Mutating a nanobody against archaeal SRP19

The target was the archaeal 19 kDa protein of the signal recognition particle, the complex that directs new proteins to membranes. The site spanned a helix, a neighbouring strand and nearby loops.

Target sequence: MVVWPSNIDSTKSRSEGRKISLKDSVKSPKPKELIEAAKELGILISVEEKSYPSNWWQEKTRIIVLKSKRKIELLKELASKIKEIRMRKRQ

Starting nanobody: QVQLVESGGGLVQAGGSLRLSCAASGRTFLILLMGWFRQAQGKEREFVATINLVDGSTYYTNSVKGRFTISRDDATNTVYLQMNSLKPEDTAIYYCAASSNALPHRFYKPSEYAYWGQGTQVTVSS

Predicted structure:
């Protein structure tokens, strides 16, 4: 299952790629946070980056995760895990 | 970008031990699999060992099972290869390799690894 940061991002509209409600989303999730969350949930398979070939290089990071349950439930768990990770790092 | 630097190679008598290190730097969050390949003079690069950095699973080529141990230190982004009971046939250049895929189809193939170190020489005398 492919997951983009935008899929769980409360700053993105559904047309911009958000797949869960604003309430369940997390604000501006970073690629490193998404990767860490997927590792802690034990579902991370791979990390992929795209590079655009022009002078406005735009790297986009996505992850591939094990589909152990319904897609929306996994997305909610990833968002919730990122919130948890952020809370731990603030102490 | 990811950089890999090997160290710990050298000359050792048969039956001896060496510990190789591979330190990763740069965009290390991209690395989900790290391992070791070796190349003896006149031969193709062959798989030695790999560790899945997501779940900690380890895999070894048959000729090194029970003698070599791969391990990691996530705090330093470093992977180790402990080589015990060394034989003359273990003589090779040892390369560290890394992938952003934790479960590649053929983890024993060099083509599955996007990042490589420069290599460190291991020589086992009889």
């Amino acid at each position: 299952m492919v997951v983009w940061p935008s899929n769980i991002d409360s700053t993105k509209s559904r047309s911009e790629g958000r797949k869960i409600s604003l309430k369940d989303s997390v604000k501006s999730p970073k690629p490193k946070e998404l990767i860490e969350a997927a590792k802690e949930l034990g579902i991370l398979i791979s990390v992929e980056e795209k590079s655009y070939p022009s002078n406005w290089w735009q790297e986009k990071t996505r992850i591939i995760v094990l589909k152990s349950k319904r897609k929306i439930e996994l997305l909610k768990e990833l968002a919730s895990k990122i919130k948890e990770i952020r809370m731990r790092k603030r102490q | 970008q990811v950089q890999l630097v090997e160290s710990g190679g050298g000359l050792v008598q048969a039956g001896g031990s060496l510990r190789l290190s591979c330190a990763a730097s740069g965009r290390t969050f991209l690395i989900l699999l790290m391992g070791w390949f070796r190349q003896a003079q006149g031969k193709e690069r062959e798989f030695v060992a790999t560790i899945n950095l997501v779940d900690g699973s380890t895999y070894y080529t048959n000729s090194v099972k029970g003698r070599f141990t791969i391990s990691r230190d996530d705090a330093t982004n470093t992977v180790y290869l402990q080589m015990n009971s060394l034989k003359p046939e273990d003589t090779a250049i040892y390369y560290c390799a890394a992938s952003s895929n934790a479960l590649p189809h053929r983890f024993y193939k060099p083509s599955e690894y996007a990042y490589w170190g420069q290599g460190t020489q291991v020589t086992v005398s009889s």

The target's helix carried K32, I35 and K39, and a loop containing G42 and L44 led into the strand from I45 to E49. Numbering ran sequentially along each chain, without an antibody scheme. All structures and outcomes here came from prediction, not from measured affinities. Each mutant was made from, and compared with, the baseline: the best design so far, initially the starting nanobody.

1. The first mutant was F29→I + S100→D + A102→L. In CDR1, F29 had rested against the target's K32 and I35; in CDR3, S100 and A102 had hydrogen-bonded to the target's backbone at V47 and I45. The modelled interface deteriorated sharply, and no reliable placement emerged. Aspartate near the target's acidic E49 may have been unfavorable, though any of the mutations could have been responsible.

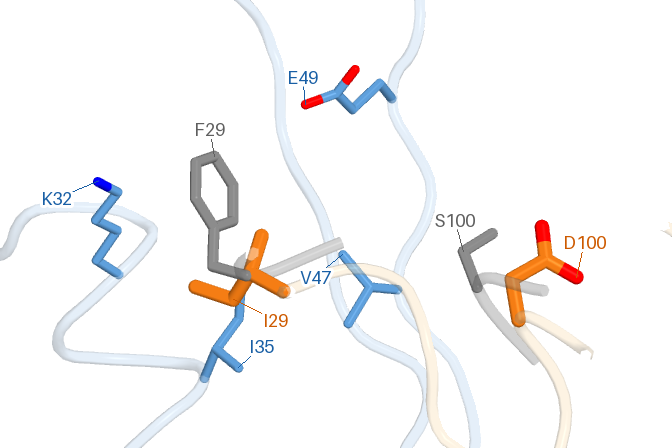
F29→I and S100→D near target K32, I35, V47 and E49, with old side chains gray, new ones orange and target residues blue. Throughout, dashed lines are the polar contacts of just the one model drawn; the text counts only contacts that most of the models share.

2. Next came L30→K + S100→W + A102→Y. L30 had touched the target's E49, while the other two positions held the strand's backbone. Again the modelled interface deteriorated greatly, leaving the docking uncertain. Two large rings may have crowded a stretch where the backbones needed to approach closely.

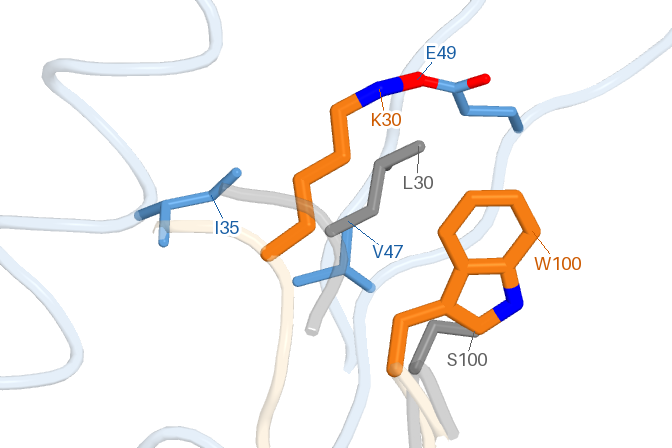
S100→W and L30→K beside target I35, V47 and E49.

3. S100→R + A102→F changed only the two residues bonded to the target's V47 and I45. The modelled interface deteriorated, with no dependable geometry to inspect. Added bulk was again a plausible cause, at either position.

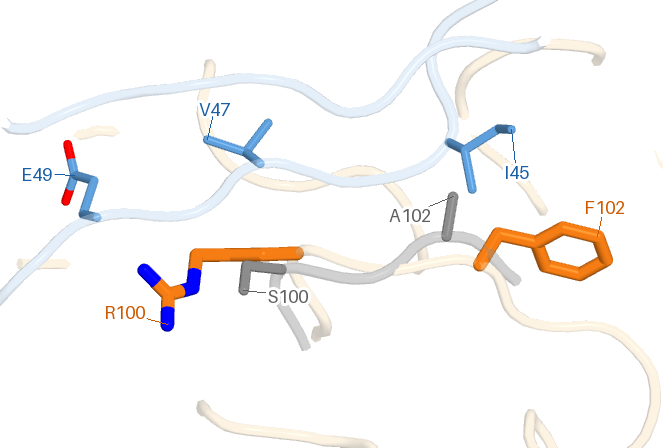
S100→R and A102→F with target I45, V47 and E49.

4. F29→Y + V54→I + S100→T + A102→P altered the helix contact, both strand-bonding residues and V54, which lay against the target's L44 from CDR2. The modelled interface deteriorated, and the nanobody's position became unclear. Proline lacks an amide hydrogen and restricts the backbone, so it may have disturbed pairing with the strand.

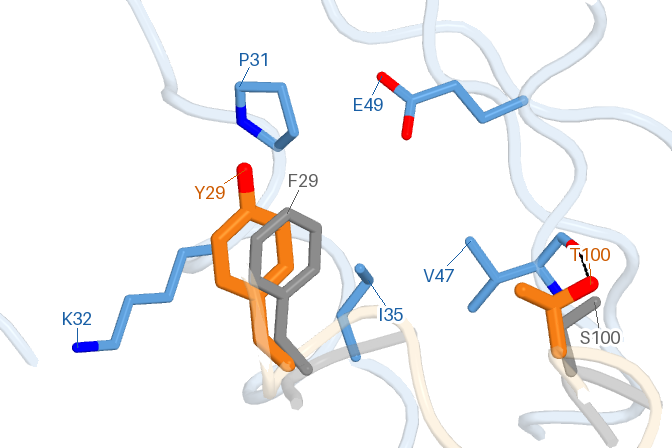
F29→Y and S100→T among target K32, I35, V47 and E49.

5. In F29→D + S100→K + N101→T + H105→E, the first three residues had met the target's helix, V47 and S46, respectively; H105 had no consistent partner. A large deterioration of the modelled interface followed, without a trustworthy complex. One likely cost was putting a small charged group where a ring had covered the target's hydrophobic I35.

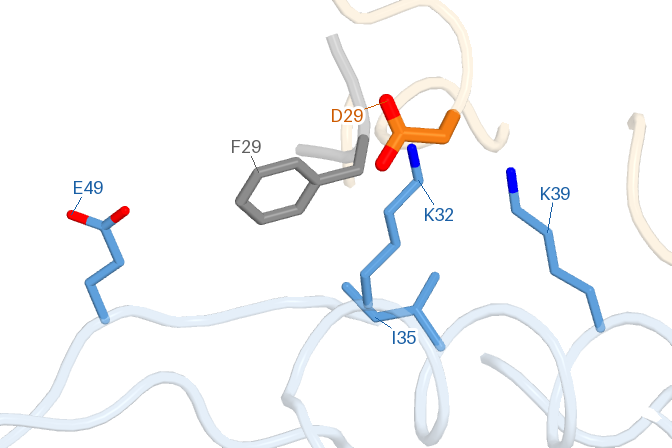
F29→D facing target K32, I35 and K39.

6. R27→Y + F29→H + V54→T replaced an arginine that formed salt bridges with the target's E49 and E59, plus the residues touching the helix and L44. The modelled interface deteriorated. No arrangement was convincing, perhaps because charge pairing was removed just as two hydrophobic contacts became more polar.

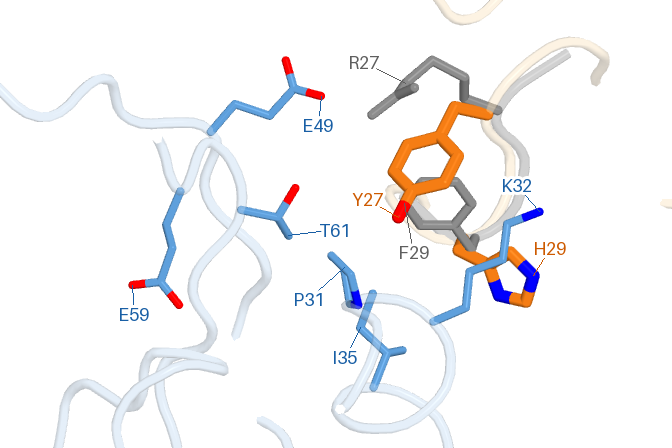
F29→H and R27→Y with target K32, I35, E49 and E59.

7. F29→Y + L30→I + R106→L changed the residues against the target's helix and E49, along with a CDR3 arginine that made no regular contact. The modelled interface improved, and this mutant became the baseline. Y29 still lay against the target's K32 and I35 and added a hydrogen bond to K39, involving backbone. I30 now met the target's V47, while L106 had no consistent partner. The extra bond and the hydrophobic pairing may both have helped. Tyrosine's appearance in mutant 4 suggested that its value depended on the accompanying mutations.

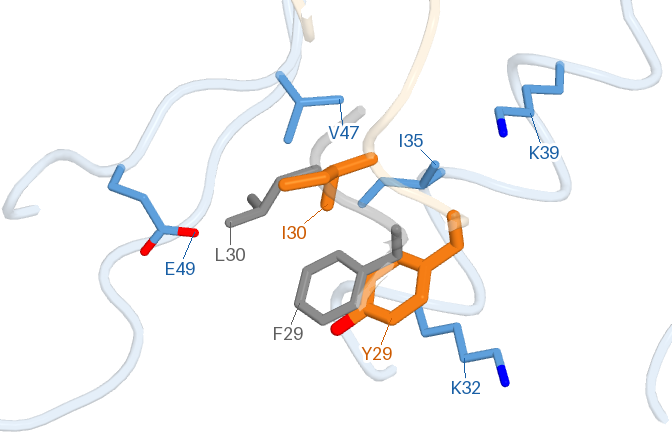
F29→Y and L30→I beside target K32, I35, K39, V47 and E49.

8. Y29→K + N101→Y exchanged the ring on the target's helix and an asparagine that only grazed the target's I45 and S46. The modelled interface deteriorated markedly, with no settled orientation. Lysine may have been repelled by the target's K32 and K39, or tyrosine may have been too large beside the strand.

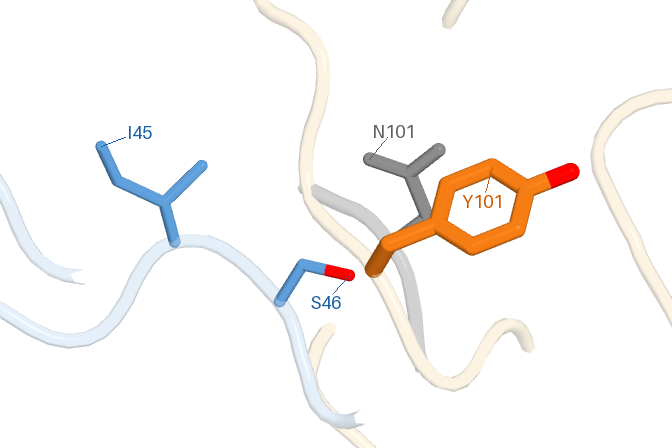
N101→Y, overlaid on the baseline's pose, next to target I45 and S46.

9. R27→K + Y29→N + N101→R involved the salt bridge to the target's E49, the helix contact and the light touch on the strand. Here the modelled interface deteriorated steeply, and the contacts could not be read with confidence. Lysine preserved the charge, but asparagine probably could not replace a ring's broad surface.

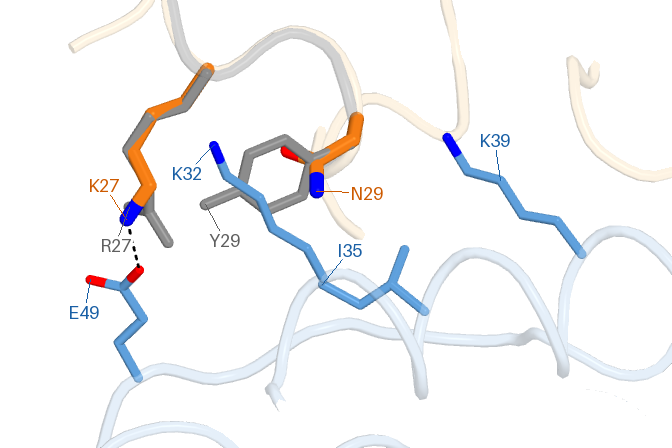
Y29→N and R27→K near target K32, I35, K39 and E49.

10. T28→W + Y29→F enlarged a threonine with no lasting target contact and removed the hydroxyl from the ring on the helix. The modelled interface improved, making this the new baseline. W28 settled against the target's K32, F29 retained K32 and I35 but lost the bond to K39, and I30 also reached E49. Tryptophan can cover the hydrocarbon stem of a lysine, which plausibly outweighed the lost bond.

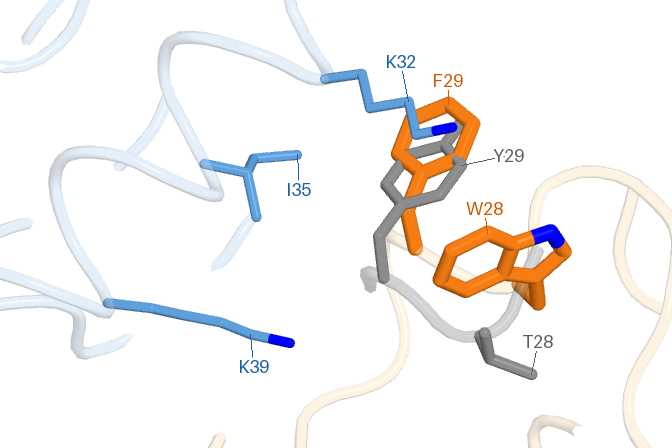
Y29→F and T28→W against target K32, I35 and K39.

11. In R27→W + L32→M + L103→S, R27 had paired with the target's E49, the nanobody's L32 had covered the target's L44, S46 and V47, and L103 had brushed I45. The modelled interface deteriorated severely, yielding no credible complex. Losing the salt bridge was one possible reason, though it was not isolated.

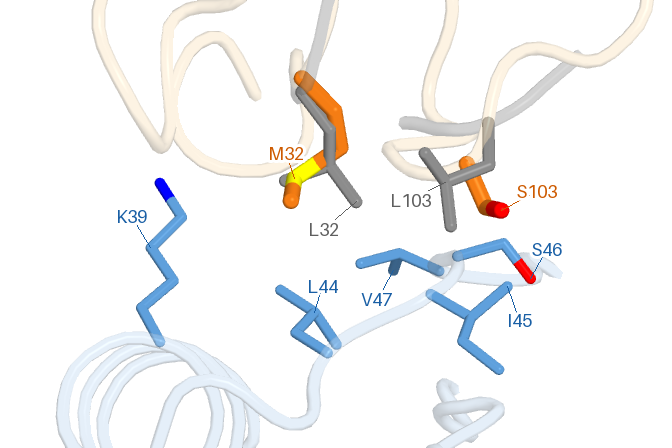
L32→M and L103→S around target L44, I45, S46 and V47.

12. R27→D + I30→Y + N101→T + A102→V changed a row of contacts along the target's strand: R27 with E49, I30 with V47 and E49, N101 with S46, and A102 with I45. The modelled interface deteriorated greatly and the docking was unresolved. Aspartate may have turned attraction to E49 into repulsion, while branched side chains may have crowded CDR3.

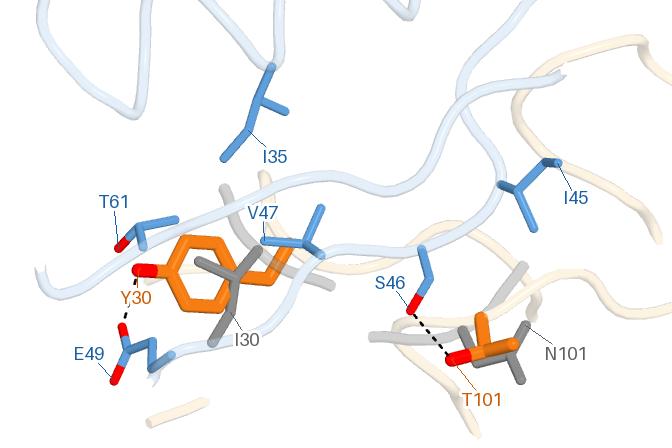
I30→Y and N101→T along target I45, S46, V47 and E49.

13. I31→L + L32→I swapped isomers in CDR1, where I31 had skimmed the target's K39 and L32 had lain over L44, S46 and V47. The modelled interface deteriorated sharply, without a reliable structure to explain why. Since size and hydrophobicity were conserved, the position of the side-chain branch may have mattered.

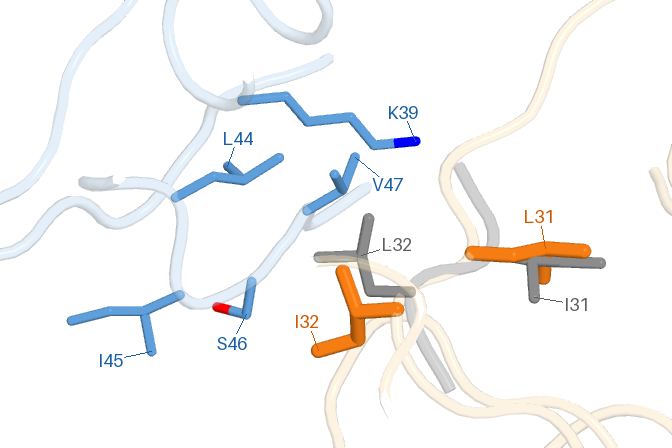
L32→I and I31→L, overlaid on the baseline's pose, with target K39, L44, S46 and V47.

14. F29→Y + L32→A + S100→Q + L103→N changed the residues on the target's helix, over L44, S46 and V47, bonded to V47, and lightly touching I45, respectively. The modelled interface improved, and all four mutations entered the baseline. Y29 regained its bond to the target's K39, Q100 preserved the hydrogen bonds and packing at V47, and N103 still brushed I45. A32 only grazed the target's L44, but I31 gained a backbone hydrogen bond to K39, and V54 packed against G42 and L44. The smaller alanine may have let neighbouring residues settle closer, although no single mutation could be credited.

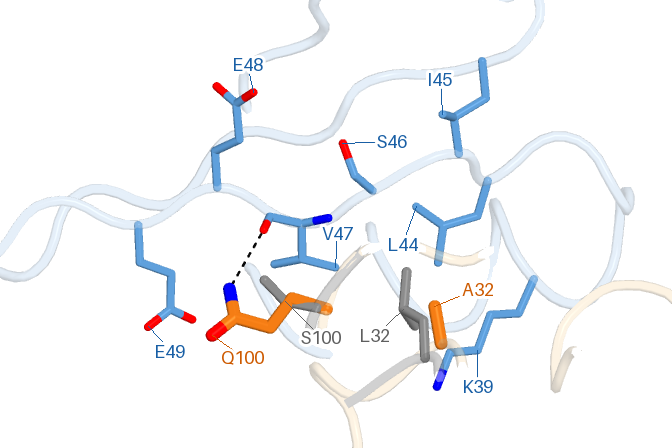
S100→Q and L32→A with target K39, L44, S46, V47 and E49.

15. R27→K + Y29→F altered the arginine bridging the target's E49 and E59 and the tyrosine contacting K32, I35 and K39. The modelled interface deteriorated heavily, and no placement was dependable. Lysine may have spanned two glutamates less well than arginine's broad guanidinium group, and the bond to K39 may also have been missed.

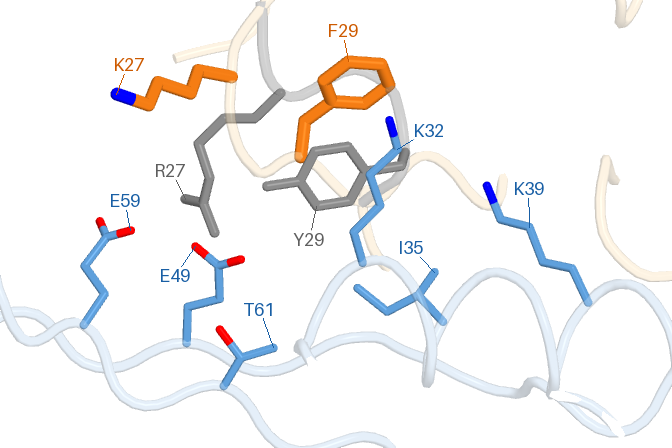
Y29→F and R27→K, overlaid on the baseline's pose, near target K32, K39, E49 and E59.

16. Y29→F + Q100→S restored two starting residues, where tyrosine had bonded to the target's K39 and glutamine to V47. The modelled interface deteriorated by a wide margin, leaving the arrangement in doubt. Both restored residues had served in mutant 10, so the needs of these positions may have shifted once A32 and N103 were present.

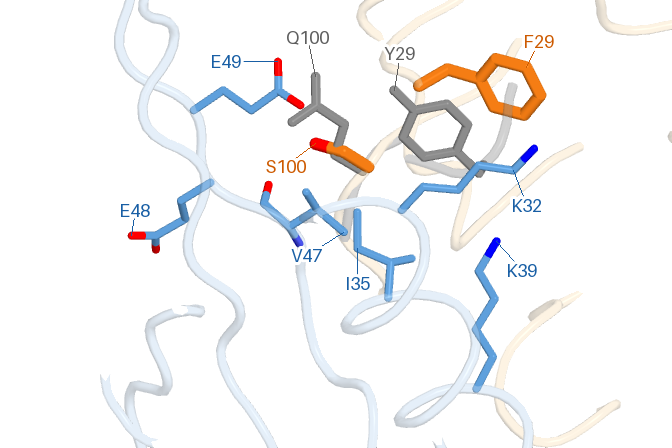
Y29→F and Q100→S, overlaid on the baseline's pose, beside target K32, I35, K39 and V47.

The best design was mutant 14, carrying T28→W + F29→Y + L30→I + L32→A + S100→Q + L103→N + R106→L. Its modelled interface was greatly improved over the start, although predicted with only moderate confidence.

Final nanobody: QVQLVESGGGLVQAGGSLRLSCAASGRWYIIALMGWFRQAQGKEREFVATINLVDGSTYYTNSVKGRFTISRDDATNTVYLQMNSLKPEDTAIYYCAASQNANPHLFYKPSEYAYWGQGTQVTVSS

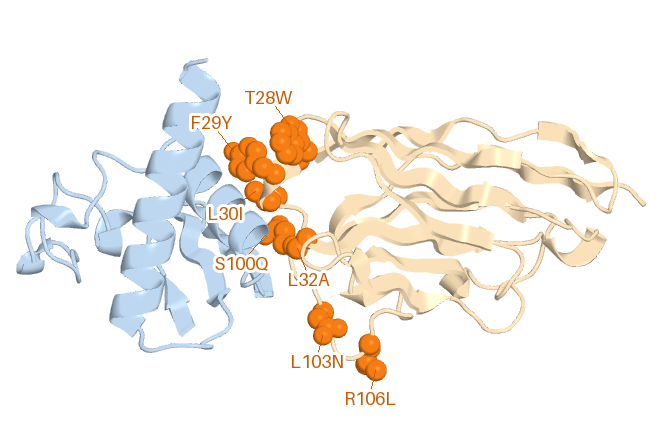
The final complex, with the target pale blue, the nanobody pale orange and side chains that differ from the start as orange spheres.

Against the target's helix, the predictions favored aromatic residues: tryptophan at nanobody position 28 on K32, and tyrosine at 29 on K32 and I35, with Y29 and I31 hydrogen-bonding to K39. They favored arginine at 27 for the target's E49 and E59, and compact hydrophobic side chains at 30 for V47 and at 54 for G42 and L44. Along the target's strand, they favored backbone pairing from Q100 to V47 and from a small A102 to I45, with N101 against S46 and alanine at 32 in this combination.

The predictions disfavored mutants that replaced R27, N101 or A102, lost the ring at 29, or put a charge or a large ring at 100. Because mutations always came in groups, these preferences applied most securely to the combinations tested.